# Fitting a nanobody to a bacterial glutaredoxin

A protein surface that mixes aromatic rings, positive charges and small polar groups poses several problems at once. A partner must cover the rings, complement the charges and replace the hydrogen bonds of any water it displaces. Here the surface belongs to a bacterial glutaredoxin, and the partner is a nanobody. Nothing has been assayed: every structure and every effect on binding is a model's prediction.

Target sequence: MRQAEVVVYLSRSCFYCIRAKHLLHNKGVSYASIIVDSDPALWDEMEARSGRSTVPQIFIDKHPIGGFSDMAELDRQGLLNPLLFPTTD

Starting nanobody: QVQLVETGGGLVQAGGSLRLSCVASGGTSSIDIMGWFRQAPGKERDFVAGIEVEGGIKYYQDSVKGRFTISRDNAKNTVYLQMNSLKPEDTAVYYCKAGLRGPGGGYGGGGVWGRGTLVTVSS

Numbering runs sequentially along each chain, without an antibody scheme. The target presents F15, Y16, I18, R19, H22 and W43 on helices, and S11 to C14, D37 and S53 to V55 on loops.

Initially, the binder's I33, F37, F47 and K97 surround target F15, while its D32 and E52 form salt bridges with target R19. Binder Y59 lies against the target's I18, R19 and H22, and binder Y107 against its Y16 and T54. Every substitution is in the binder, and each round is compared with the baseline, the best design so far.

## The rim and the surroundings of target F15

Following T28V/I57S/K58T/G108P in round 1, the target is predicted to be bound about as well as by the baseline. The first three positions, in CDR1 and CDR2, make no lasting contact with either side chain. In CDR3, G108 only grazes the target's C14, Y16 and V55, so its withdrawal as proline probably costs little. The starting design is retained.

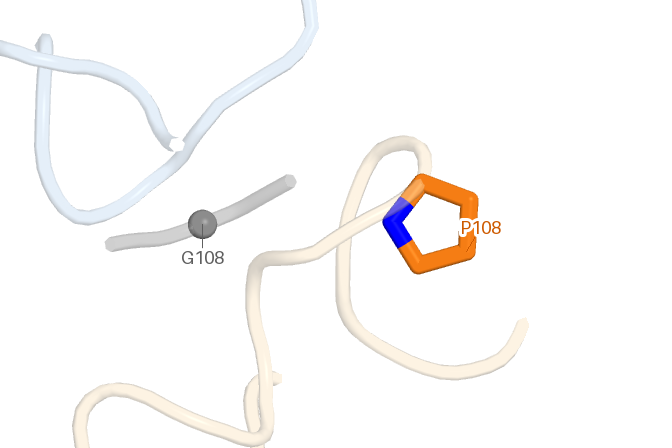
G108P, with the old binder laid onto the new pose and no target residue near enough to draw; close-ups show old side chains in gray, new ones in orange and target residues in blue. Each close-up shows one of several predicted models, with close polar atoms joined by dashes; the text follows the consensus of the predictions, so the two can differ.

In round 2, it would seem that D32V leaves predicted affinity lower. The CDR1 aspartate hydrogen-bonds to target Y16 and pairs with target R19, whereas valine merely brushes Y16. Losing a carboxylate suited to both partners is the likely cost, and D32 stays.

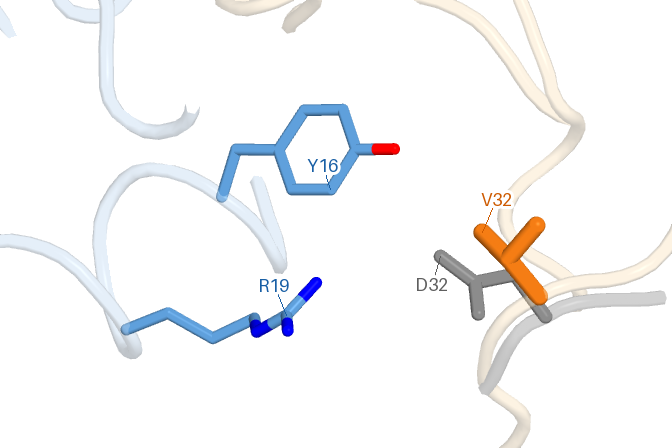
D32V beside target Y16 and R19.

With G35N/G99K in round 3, the modelled binder holds the target far less tightly. Both glycines, in CDR1 and CDR3 respectively, lightly touch target F15, and the variant has no reliable docking arrangement. Added side chains may crowd the ring, although neither substitution is tested alone. Both are discarded.

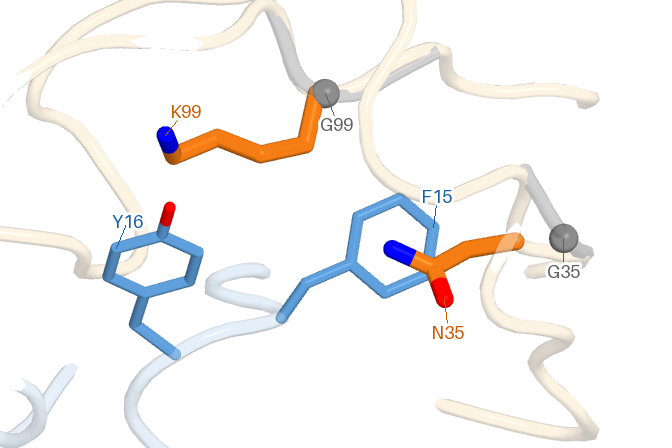
G35N/G99K laid onto the earlier design's pose, with target F15 and Y16.

Following D32E/I33V/Y107F/G108L in round 4, predicted binding is far weaker, and the set is dropped. The substitutions lengthen the acid facing target R19, shorten a side chain on target F15, remove a hydroxyl and replace a flexible glycine. Three look conservative, yet no dependable complex emerges, and the responsible change cannot be identified.

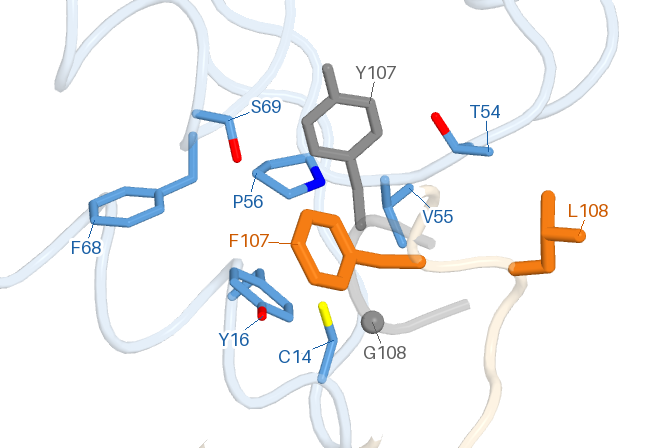
Y107F/G108L with target C14, Y16, T54, V55, P56, F68 and S69.

## CDR3 and the target's loops

In round 5, P103V would seem to raise predicted affinity, giving a new baseline. The proline has no stable contact, and valine only skims target Y16, but the binder shifts on the target. Its G102 backbone now hydrogen-bonds to Y16, its G105 backbone pairs with that of target V55, and its Y107 rests on target W43. Removing proline's constraint plausibly lets CDR3 settle differently, so the benefit appears indirect.

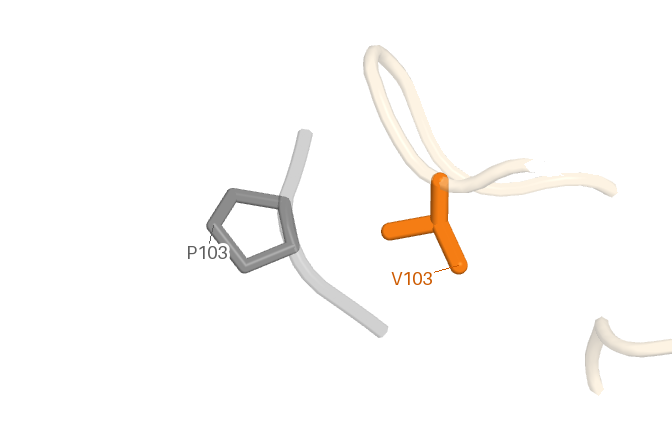
P103V, with the old binder laid onto the new pose and no target residue close enough to show.

With Y107I in round 6, the binder is expected to bind about as tightly. Isoleucine lies against target W43 just as tyrosine does, suggesting that this contact needs no aromatic partner. The baseline keeps Y107.

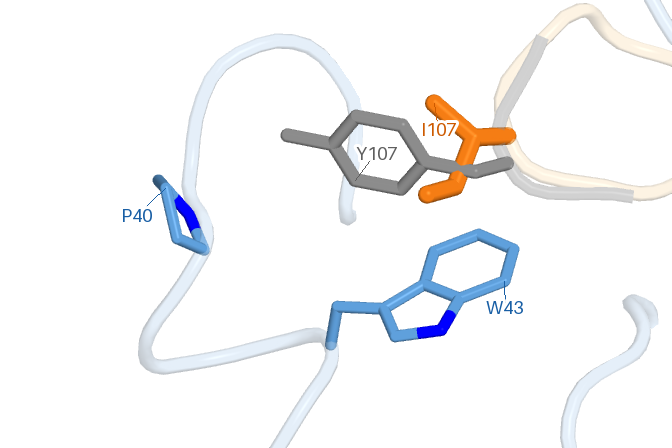
Y107I near target P40 and W43.

Following G35K/A98G/R101L/Y107R in round 7, the target is predicted to be bound far more weakly. In the baseline, G35 and A98 border target F15, R101 grazes target Y16, and Y107 meets target W43. The variant cannot be placed with confidence and is set aside. A long, charged lysine beside F15 is one suspect among the four changes.

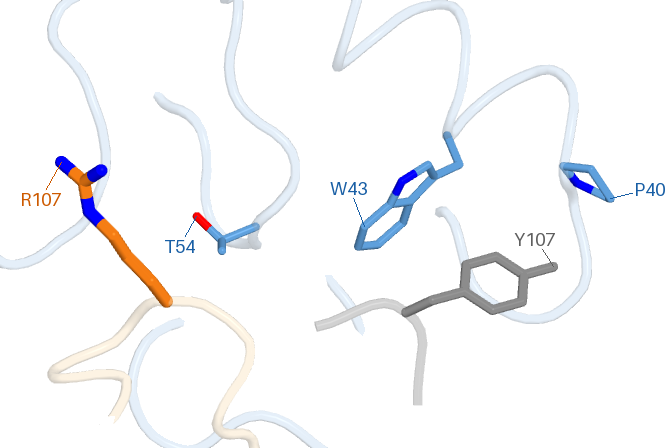
Y107R laid onto the earlier design's pose, with target P40, W43 and T54.

In round 8, it would seem that G105M/G106T leaves computed affinity higher, and the pair enters the baseline. Methionine preserves the backbone hydrogen bond to target V55 and adds packing against the target's S11, S13, C14 and V55. Its flexible, nonpolar chain appears well suited to this patch. Threonine makes only glancing contact with target W43, S53 and T54. The contacts point toward methionine, though it is not tested alone. The gain comes despite loss of the salt bridge between binder E44 and target R12.

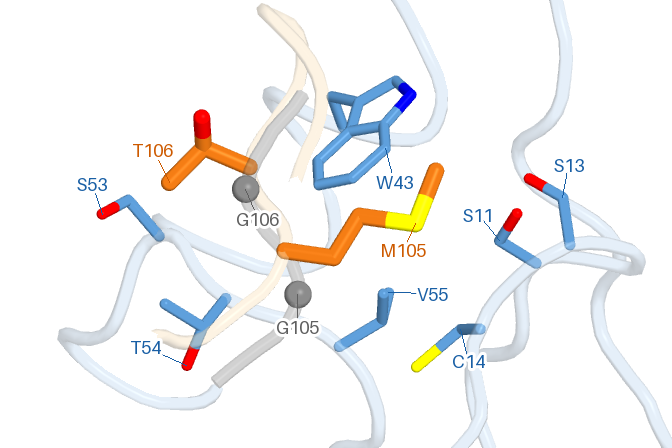
G105M/G106T among target S11, S13, C14, W43, S53, T54 and V55.

With T106S in round 9, the modelled binder holds the target about equally well. Serine keeps the same light contacts, so the threonine methyl seems dispensable. Binder E44 pairs with target R12 again, without evident benefit, and T106 remains.

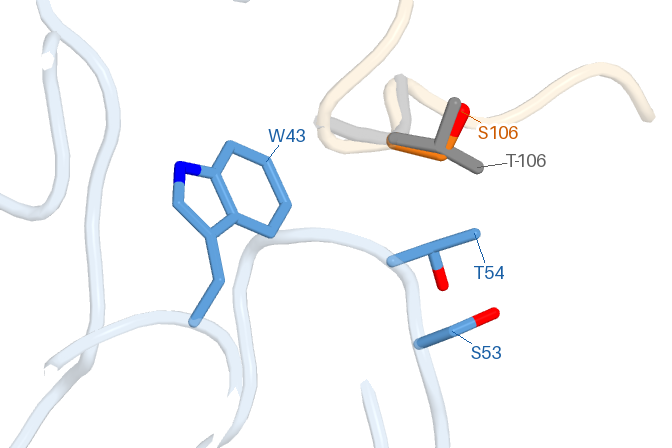
T106S beside target W43, S53 and T54.

Following I57S in round 10, predicted binding is essentially unchanged, as is the baseline. Neither residue at this CDR2 position engages the target. The bridge from binder E44 to target R12 reappears here too, suggesting that it forms and breaks easily and counts for little.

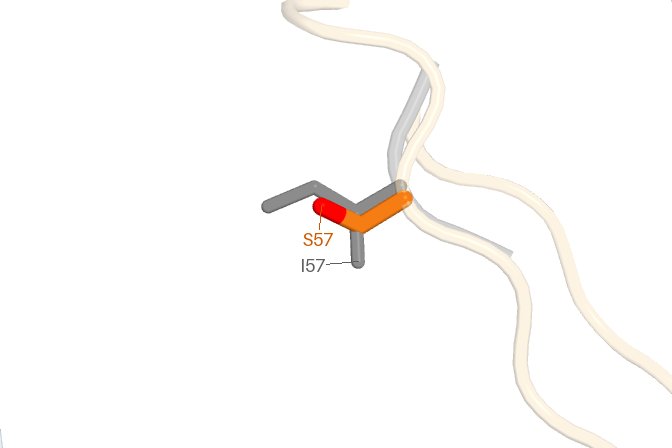
I57S, with no target residue close enough to show.

In round 11, T106L would seem to lower predicted affinity and is not kept. Leucine packs more fully on target S53 and T54, and binder D32 regains its hydrogen bond to target Y16, so the contacts alone do not explain the loss. Since serine and threonine are both tolerated, a bulky hydrocarbon may be a poor neighbor for these polar residues.

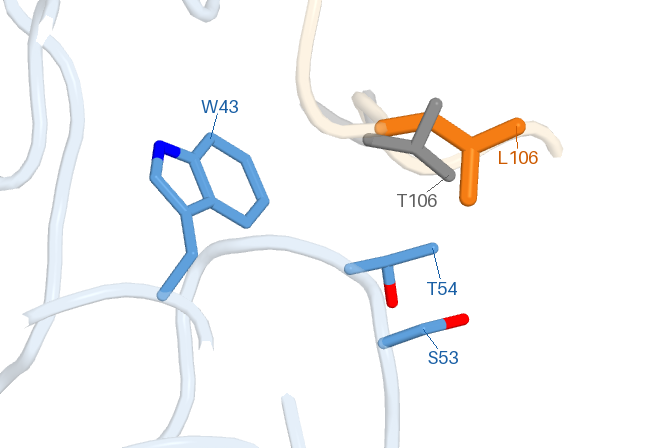
T106L beside target W43, S53 and T54.

## The helical face and its adjoining loops

With Y59Q/G102L in round 12, the binder is predicted to bind far less tightly, and both substitutions are discarded. In CDR2, glutamine still meets target I18 and H22 but loses tyrosine's contact with target R19. In CDR3, leucine gives up glycine's slight contact with target Y16, although binder D32 again hydrogen-bonds to that residue. Loss of the broad ring, reduced loop flexibility or both could be responsible.

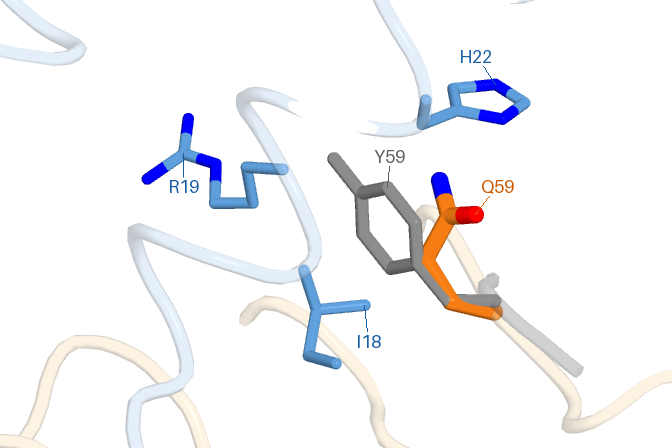
Y59Q facing target I18, R19 and H22.

Following D32L/V103G/M105G/Y107S in round 13, modelled binding is much weaker, and the baseline stands. Leucine cannot form the salt bridge to target R19. Position 103 leaves target Y16, position 105 loses its packing and its backbone bond to target V55, and position 107 releases target P40 and W43. Several anchors disappear together, and the returning bridge from binder E44 to target R12 does not compensate.

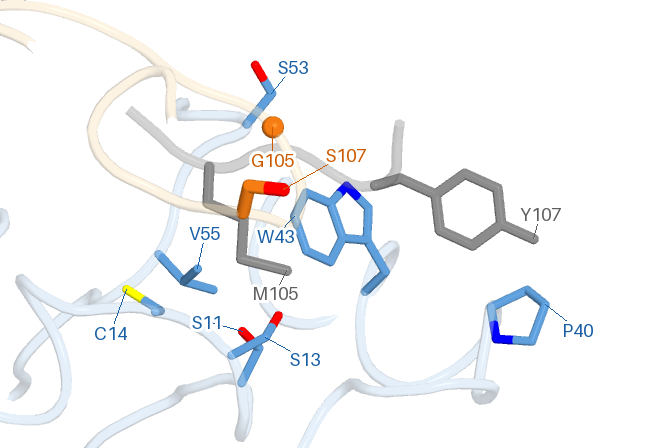
M105G/Y107S with target S11, S13, C14, P40, W43, S53 and V55.

In round 14, it would seem that G35H/A98L leaves predicted affinity far lower, so neither is adopted. Two small residues bordering target F15 become bulky, and no credible binding arrangement results. Every variant that enlarges position 35 has behaved this way. This suggests that the ring needs the space, though other substitutions are always present.

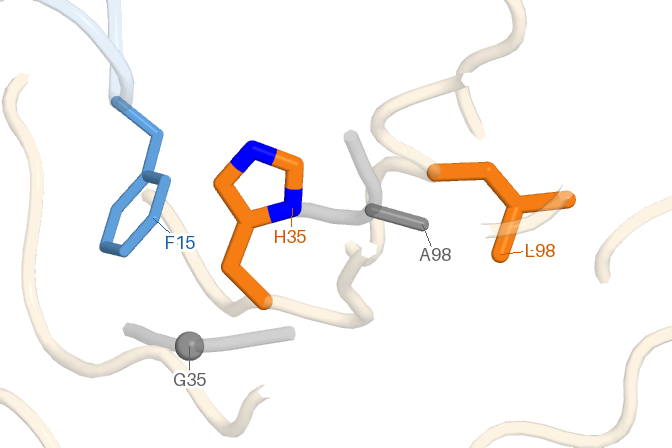
G35H/A98L around target F15.

With I33V/Y59R in round 15, the binder is expected to bind less tightly, and the pair is dropped. Valine keeps contact with target F15 but no longer reaches target R19. Arginine hydrogen-bonds to target H22, yet abandons target I18 and brings a positive charge close to R19, which also loses its salt bridge with binder D32. Repulsion and poorer packing may both contribute.

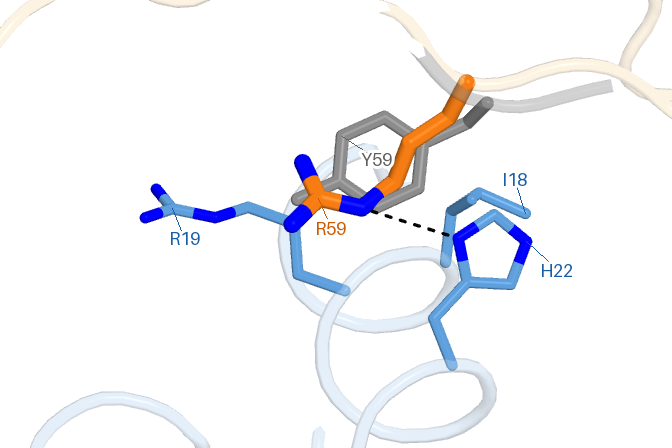
Y59R facing target I18, R19 and H22.

Following I57S/K58T/G104Q/Y107N in round 16, the target is predicted to be bound better, and all four join the baseline. Where glycine barely meets target Y16 and T54, glutamine packs on both and hydrogen-bonds to T54. Asparagine gives up target P40 but stays against target W43 and adds a hydrogen bond to it. Binder Y59 loses contact with target R19. Positions 57 and 58 remain away from the target, so the two amides are the likelier source of the gain, in unknown shares.

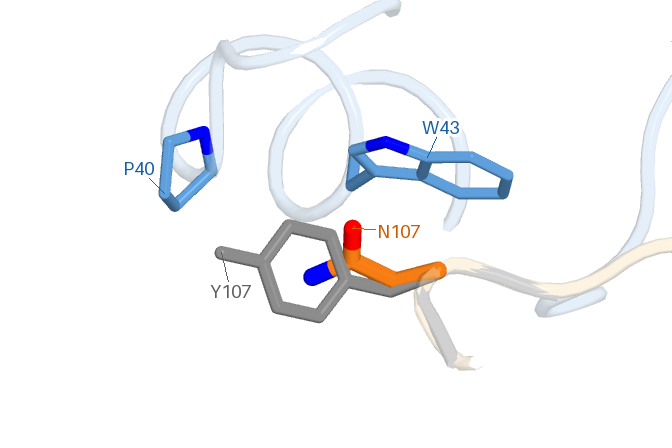
Y107N near target P40 and W43.

In round 17, I33V alone would seem to leave predicted affinity far lower, and isoleucine is retained. Isoleucine spans target F15 and R19, while valine, one carbon shorter, reaches only F15. Binder E52 and Y59 now pack on R19 and binder D32 bonds to target Y16, without making up the loss. The exact fit of isoleucine appears important, and its loss may also contribute to rounds 4 and 15.

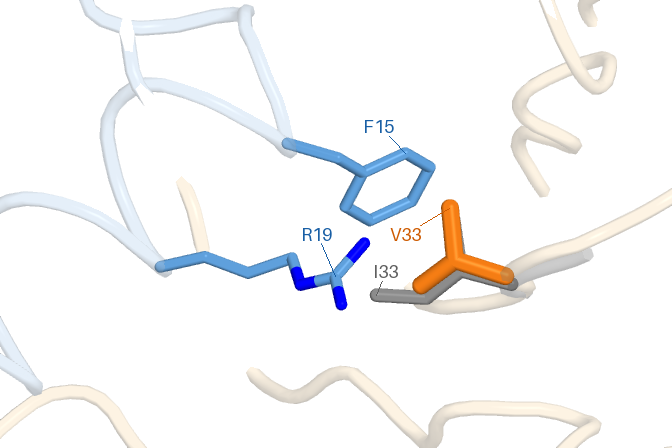
I33V beside target F15 and R19.

With I33Q/K97N/G99I/N107L in round 18, the modelled binder holds the target far less tightly, and the set is discarded. Glutamine trades target R19 for Y16. Asparagine loses lysine's hydrogen bond to the backbone of target S13 and most of its contact with target F15. Leucine stays on target W43 but cannot hydrogen-bond to it. Isoleucine adds packing on F15 and Y16, while binder Q104 and M105 lose some of theirs. The new contacts apparently cannot replace the specific ones lost.

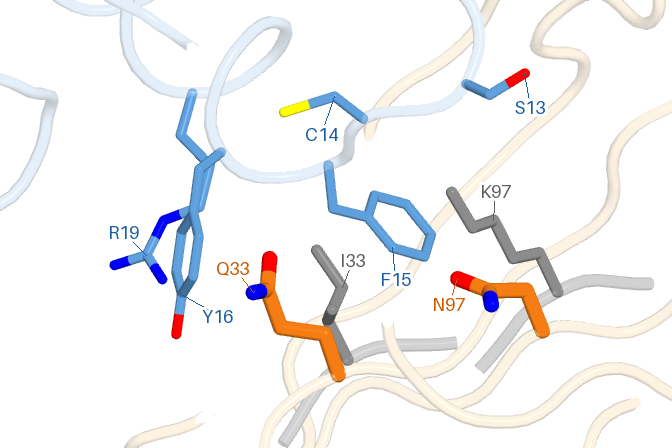
I33Q/K97N with target S13, C14, F15, Y16 and R19.

## The interface as a whole

The best design is that of round 16, carrying I57S/K58T/P103V/G104Q/G105M/G106T/Y107N. Its interface is modelled with confidence, and it is predicted to bind far better than the starting nanobody.

Its sequence: QVQLVETGGGLVQAGGSLRLSCVASGGTSSIDIMGWFRQAPGKERDFVAGIEVEGGSTYYQDSVKGRFTISRDNAKNTVYLQMNSLKPEDTAVYYCKAGLRGVQMTNGGGGVWGRGTLVTVSS

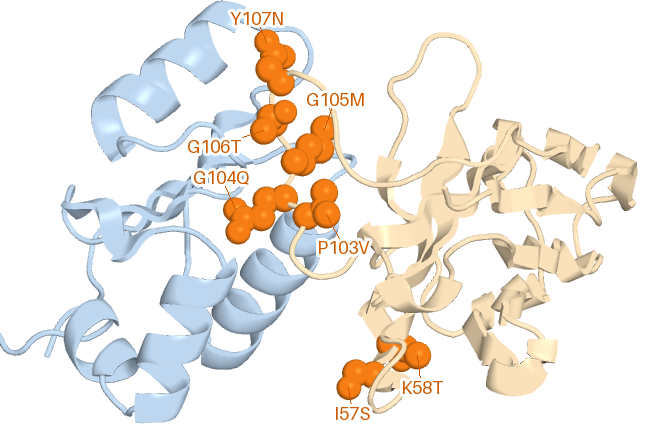
The whole final complex, with the target pale blue, the binder pale orange and side chains that differ from the start as orange spheres.

The predictions favor a closely fitted surround for target F15, made by the binder's I33, F37 and K97, with small residues left at positions 35, 98 and 99. Target R19 is met by the acids D32 and E52, and the neighboring target I18 and H22 by aromatic residues, with F47 on I18 and Y59 on both. Single substitutions give the clearest support to isoleucine at 33 and aspartate at 32.

In CDR3, the predictions favor valine over proline at 103, and a methionine at 105 that covers target C14 and V55 while its backbone bonds to V55. They also favor the pairing of Q104, against target Y16 and T54, with N107, against target W43, although isoleucine can stand in for the original tyrosine at 107. Position 106 does best with a small hydroxyl-bearing side chain, while 57 and 58 appear permissive. The changes to avoid are shortening I33, making position 32 hydrophobic, putting leucine at 106 and, on the evidence of combined substitutions, crowding target F15 or placing a positive charge beside target R19.